Student: The target is the phosphorelay protein LuxU: MKFMNRDKLEQLTREIGQDNIPTLLGIFTGELVTYQTQLSKGDLAEKMTYMKEICHALKSSAASFGAESLCEFAIDIDAQVKGGKLQEDQSKVDRMLENLSETHTCYLEFLESIK

The starting binder is a nanobody, numbered sequentially along its chain: EVQLVESGGGVVQPGGSLRLSCAASGFTIGSYQMYWYRQAAGIERELIASIFKSDILDYVDSVKGRFTISRDNSENTMYLQMNSLRAEDTGLYYCAKLETTDLAEILESLKIEFVWGQGTLVTVSS

This is the structural model for those sequences.
Amino acid sequence: MKFMNRDKLEQLTREIGQDNIPTLLGIFTGELVTYQTQLSKGDLAEKMTYMKEICHALKSSAASFGAESLCEFAIDIDAQVKGGKLQEDQSKVDRMLENLSETHTCYLEFLESIK
Amino acid sequence: EVQLVESGGGVVQPGGSLRLSCAASGFTIGSYQMYWYRQAAGIERELIASIFKSDILDYVDSVKGRFTISRDNSENTMYLQMNSLRAEDTGLYYCAKLETTDLAEILESLKIEFVWGQGTLVTVSS
Repeated sequence: MKFMNRDKLEQLTREIGQDNIPTLLGIFTGELVTYQTQLSKGDLAEKMTYMKEICHALKSSAASFGAESLCEFAIDIDAQVKGGKLQEDQSKVDRMLENLSETHTCYLEFLESIK
Repeated sequence: EVQLVESGGGVVQPGGSLRLSCAASGFTIGSYQMYWYRQAAGIERELIASIFKSDILDYVDSVKGRFTISRDNSENTMYLQMNSLRAEDTGLYYCAKLETTDLAEILESLKIEFVWGQGTLVTVSS
């Protein structure tokens, strides 16, 4: 899965309008920074609770932006939550942080390229 | 209540400089993407500069190298330093804040809406 699917992003651009896409990308990348910052705080239980919340939110937003790797991770975590199978696991938190960071880098570089 | 008040406009000769201010109230200016727009007579408002929460700055080509956007979070104020002014820069200058940053809301509506100030007039003439 790609960190940034260019075709999906082009579709979003057509839907929201070219003049609006830099603003929308600014919001999305800002949220990724917020998620990384907040997911780095607290003990493992607090991190798992927060990860559950952001994965639920990310299912639709990451899909709309074409952030396929992040979207796939969010769907998997959300499914584990709904199945009652999500156990406290620092390695999942670490993988989420890595995915957030890599996704953020891709979209920030794209945002800088279209300015 | 969210309010933006622009000031610092005036009459200046070509090649001159002005510094515009945007005083914000009702929110913390450093927590939002902020924008400068201008509107010349007979045309739509155009974006000229923006500052992101990460302090990344963006400018349209026509003002690059001449204009500098900045903010002072302790004064809750954004600035636009305008140098090497040209007649084409004449217009009403607005600052703007996004009305919402809720992505679910924006993606459902497919609309980006702003809170605007009242504007400050810049006239570049000999």

Tutor: All structures and binding outcomes here are computed predictions, not measurements.

Student: After the binder change L107->R, does the nanobody attach to the target better than before?

Tutor: No, it is predicted to attach less well, so the starting design remains our reference. L107, in CDR3, lies against the target's S61 and S64. With arginine there, the binder has no reliable predicted placement. A long, charged side chain probably fits poorly where compact, nonpolar leucine sits.

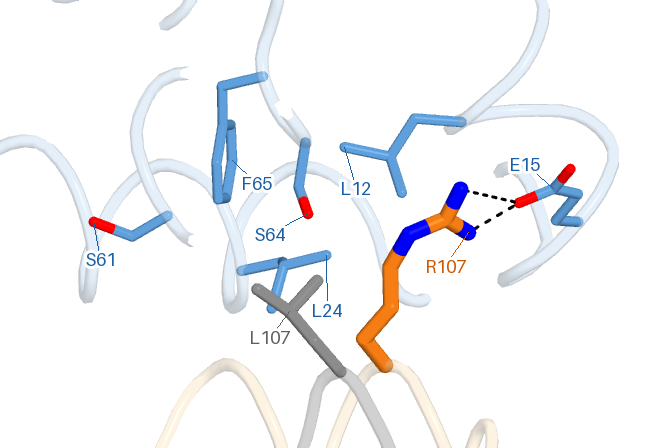
L107->R, with the old side chain gray, the new one orange and target residues blue, including S61, S64 and F65. Each close-up shows one of several predicted models, with close polar atoms joined by dashes; only those that persist from model to model count as bonds in the text.

Student: What's the effect of L103->H on binding?

Tutor: Negative, by prediction. L103, also in CDR3, nestles against the target's I27, F28, E31 and F65. The mutant cannot be placed with confidence, but a polar histidine ring plausibly makes a poor partner for this mostly hydrophobic patch.

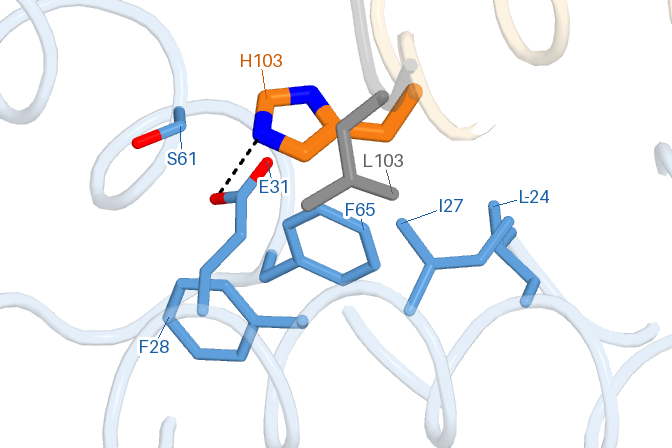
L103->H with target residues I27, F28, E31 and F65.

Student: Characterise the binding outcome of I106->L.

Tutor: Predicted binding is essentially unchanged, and I106 stays. Either side chain at this CDR3 position touches the target's L24, and in the mutant the binder's L107 also reaches target F65. The two isomers seem to offer equivalent nonpolar surface.

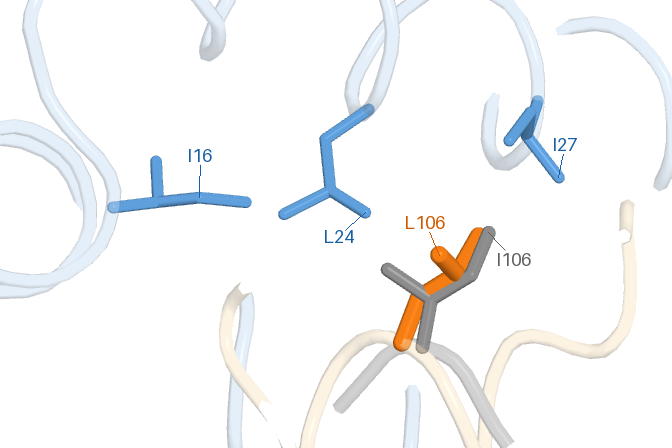
I106->L with target residues I16, L24 and I27.

Student: L107->W would impair recognition of the target. True?

Tutor: True, recognition is expected to suffer. Leucine's fit against target S61 and S64 gives way to an uncertain binding arrangement. Tryptophan is hydrophobic too, so its bulk and rigid shape are the likely trouble.

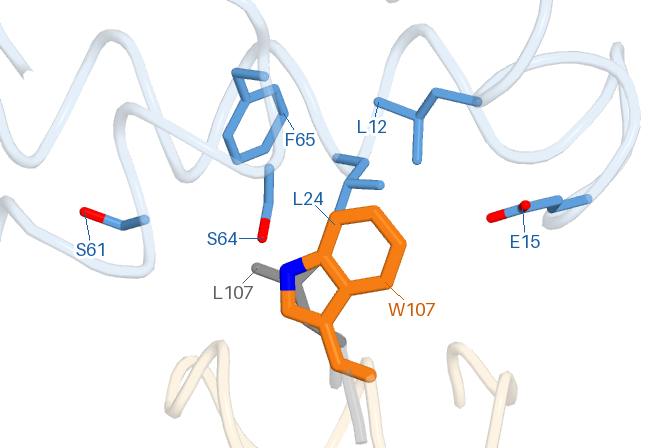
L107->W with target residues L12, S61, S64 and F65.

Student: Does the binder attach better after F52->L?

Tutor: No, it is modelled to attach about as before, so F52 stays. In CDR2, phenylalanine touches the target's G26, L111 and K115. Leucine keeps only G26, while the binder's Q33 gains packing against target I27. The ring's extra reach appears dispensable.

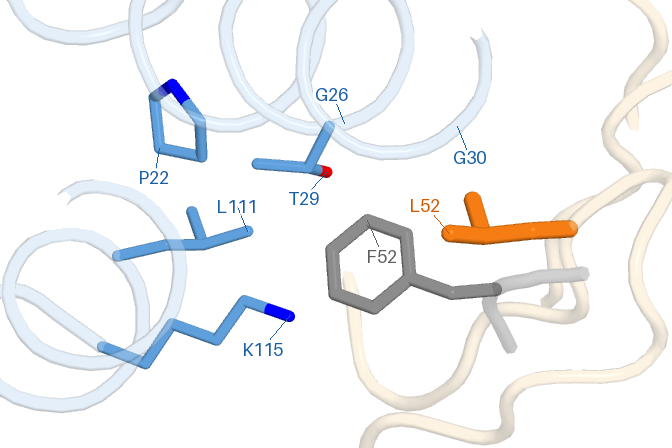
F52->L with target residues G26, L111 and K115.

Student: What's the effect of L103->V + L107->S on binding?

Tutor: Strongly negative in the prediction. The two leucines cover the target's I27, F28, E31, S61, S64 and F65, whereas the mutant finds no dependable position. Both replacements are shorter and serine is polar, so they probably leave that surface poorly filled. This mutant cannot tell us which change costs more.

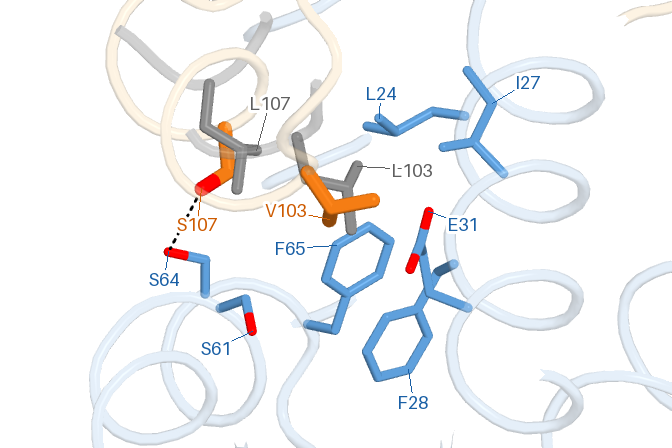
L103->V + L107->S with target residues I27, F28, E31, S61, S64 and F65.

Student: How would you characterise binding after D58->N?

Tutor: About unchanged, as computed, and the reference is still the starting design. D58, in CDR2, rests against the target's K115, while neutral asparagine has no lasting partner. A negative charge at this position apparently adds little.

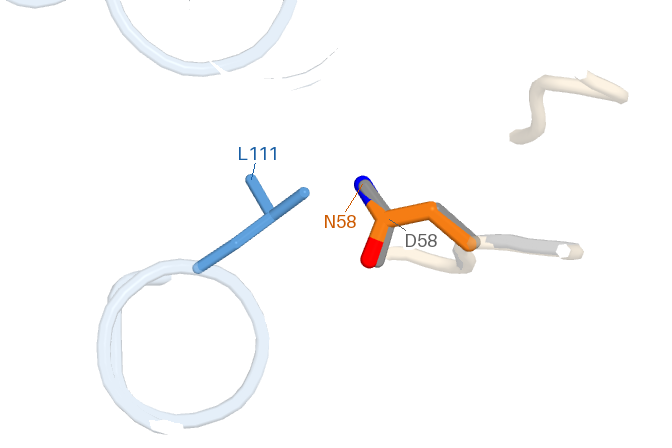
D58->N with target residue L111, the old binder laid onto the new pose.

Student: S54->Y + D58->Y would impair recognition. True?

Tutor: Not true; recognition is predicted to improve, and this mutant becomes the reference. In CDR2, S54 has no stable contact, but Y54 lies against the target's V33 and T34 and hydrogen-bonds to T34. Position 58 trades target K115 for P22 and L111. Tyrosine offers a broad ring for nonpolar packing and a hydroxyl for hydrogen bonding, which may suit these surfaces.

Elsewhere, the binder's Y35 meets target T23, and its framework residue D61 forms a salt bridge with target K115. The binder's Q33 loses its contact with target G26 and its hydrogen bond to the backbone of I27. Neither tyrosine can take the credit alone.

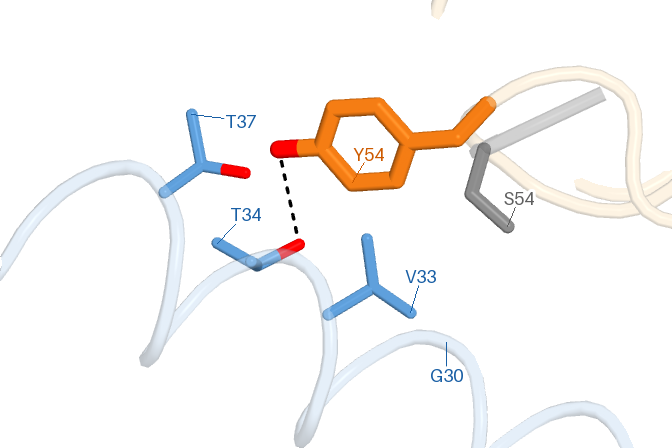
S54->Y with target residues G30, V33, T34 and T37, the old binder laid onto the new pose.

Student: With L107->Y, does the binder attach better than this reference?

Tutor: No, its predicted attachment is weaker. In the reference, L107 touches the target's S61, S64 and F65. Tyrosine keeps S64 and reaches target L12 but gives up S61 and F65, and the binder's Y54 loses its hydrogen bond to target T34. As with tryptophan, a large ring seems a poor match for the space.

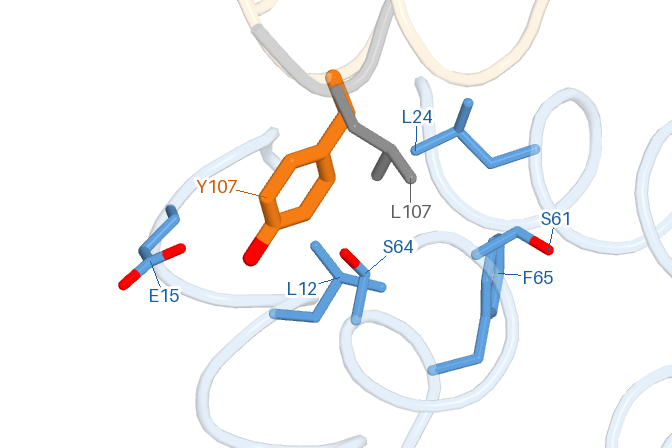
L107->Y with target residues L12, S61, S64 and F65.

Student: What does F52->H do for binding?

Tutor: Neutral, according to the prediction, so F52 is kept. Histidine holds on to the target's G26 but drops L111, and the hydrogen bond from binder Y54 to target T34 disappears. Together with the leucine mutant, this suggests that position 52 is tolerant. That hydrogen bond also looks nonessential.

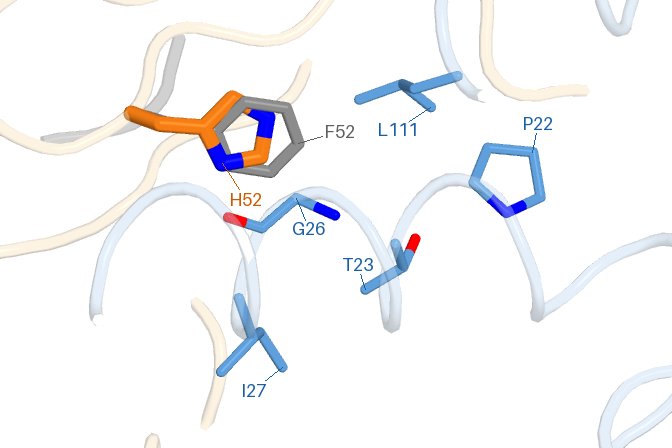
F52->H with target residues T23, G26 and L111.

Student: Characterise the outcome of L98->A.

Tutor: Modelled binding is much the same, and L98 stays. This CDR3 leucine touches the target's T23 and I27, and alanine keeps neither contact. The binder's T101 now meets I27, which may offset the loss.

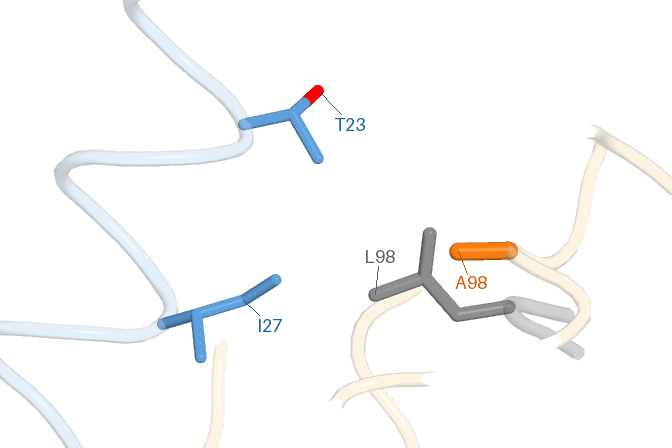
L98->A with target residues T23 and I27.

Student: Y54->Q + L107->Y would impair recognition. Is that true?

Tutor: True, the prediction is for poorer recognition, and neither change is kept. Q54 still touches the target's V33 but loses both packing and hydrogen bonding with T34. Y107 exchanges target S61, S64 and F65 for L12, and the binder's L110 leaves target E15.

There are gains: binder Q33 hydrogen-bonds to the backbone of target G26, and binder K53 and I56 meet target G30 and L108, respectively. These evidently don't compensate. Since L107->Y is unfavorable alone, the cost of Y54->Q, if any, is unclear.

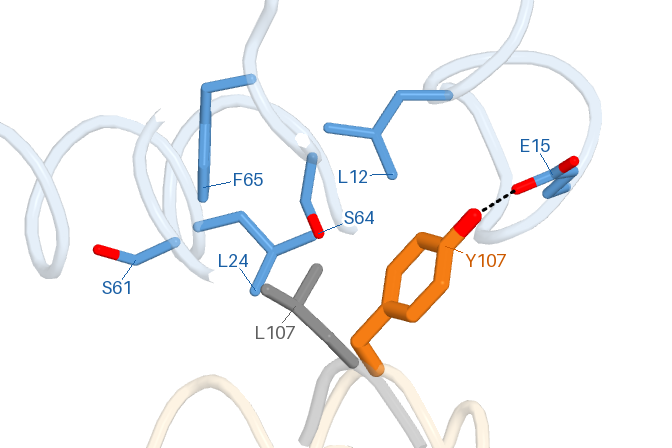
The L107->Y change of this pair, with target residues L12, S61, S64 and F65.

Student: Does I112->L make the binder attach better?

Tutor: Yes, it is predicted to attach better, and L112 joins the two tyrosines in the reference. At this CDR3 position, isoleucine touches the target's I16, N20 and T23, while leucine keeps only N20 and T23. The binder's F52 gains target T23, but its L110 loses target I16 and its D61 loses the salt bridge to target K115. Leucine branches farther from the backbone and may sit more comfortably, though the contacts don't explain the gain.

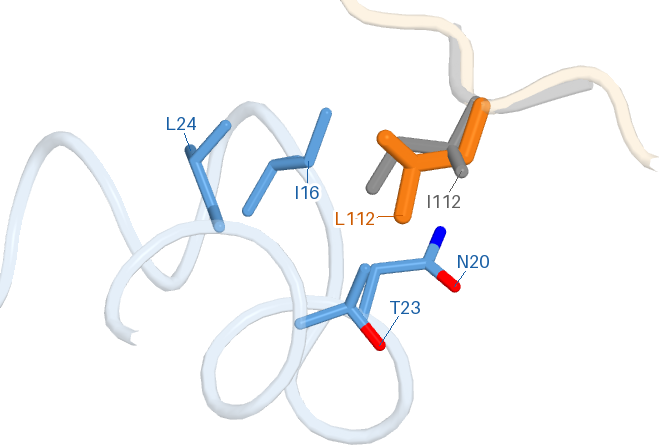
I112->L with target residues I16, N20, T23 and L24.

Student: What's the effect of L107->W + L112->S?

Tutor: Strongly negative for predicted binding, so both leucines stay. In the reference, L107 covers target S61, S64 and F65, and L112 covers target N20 and T23. The mutant yields no trustworthy arrangement. Tryptophan is already unfavorable in the starting design, and small, polar serine may compound that by removing packing, but its share isn't isolated.

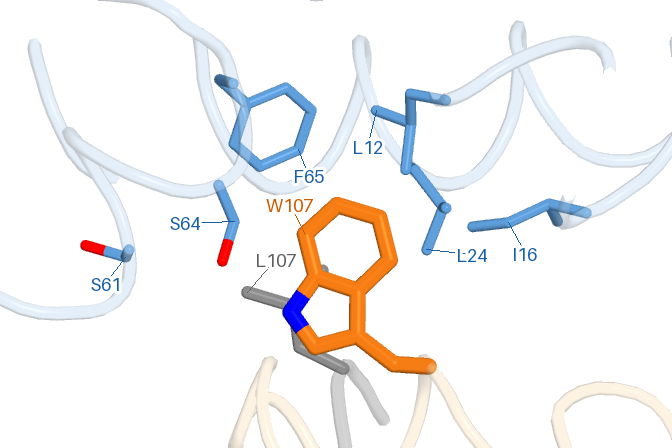
The L107->W change of this pair, with target residues L12, S61, S64 and F65.

Student: Characterise the binding outcome of Q33->D.

Tutor: Greatly improved binding is predicted, and this mutant becomes the reference. Q33, in CDR1, has no persistent target contact by this stage, and aspartate only grazes the target's I27. Elsewhere, binder L112 gains target L24, and binder K64 is no longer close to the like-charged target K115. Better packing and less repulsion could contribute, but the direct contact doesn't account for so large an effect.

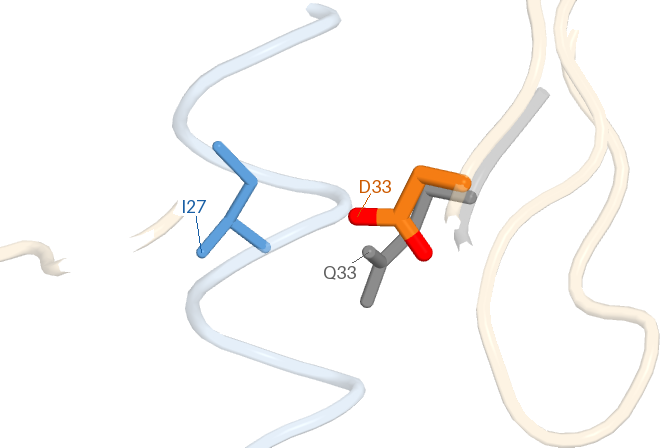
Q33->D with target residue I27.

Student: E99->R would impair recognition. True?

Tutor: Not true; computed recognition stays about steady, and E99 remains. Neither side chain at this CDR3 position makes sustained contact with the target, which probably explains why reversing the charge matters so little.

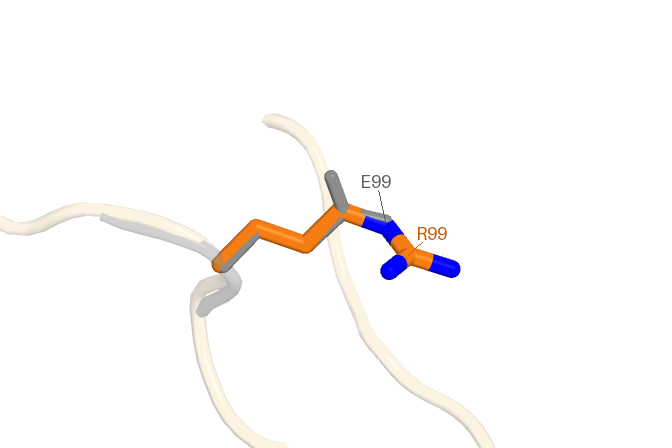
E99->R, with no target residue close enough to be drawn.

Student: Which design is best overall?

Tutor: The one carrying Q33->D + S54->Y + D58->Y + I112->L. Its predicted binding ranks far above the start, and its interface is modelled with confidence. Its sequence is: EVQLVESGGGVVQPGGSLRLSCAASGFTIGSYDMYWYRQAAGIERELIASIFKYDILYYVDSVKGRFTISRDNSENTMYLQMNSLRAEDTGLYYCAKLETTDLAEILESLKLEFVWGQGTLVTVSS

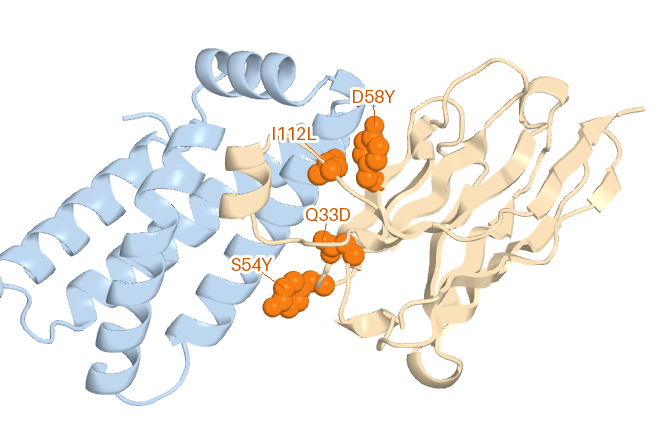
The whole final complex, with the target pale blue, the binder pale orange and the side chains that differ from the start as orange spheres.

Student: What does this target want from a binder?

Tutor: The predictions favor medium-sized aliphatic side chains in CDR3, laid against the target's helices. Binder L103 covers target I27, F28, E31 and F65, and binder L107 covers target L12, S61, S64 and F65. Leucine is preferred to isoleucine at binder position 112, beside target N20, T23 and L24, while either serves at 106.

In CDR2, they favor the tyrosines as a pair, with Y54 on target G30, V33 and T34, and Y58 on target P22 and L111. In CDR1, they strongly prefer aspartate to glutamine at 33, for unclear reasons. Binder positions 52, 98 and 99 tolerate the changes tried. What to avoid is histidine at 103, arginine or large aromatic rings at 107, and paired changes that replace L107 while shortening L103 or L112.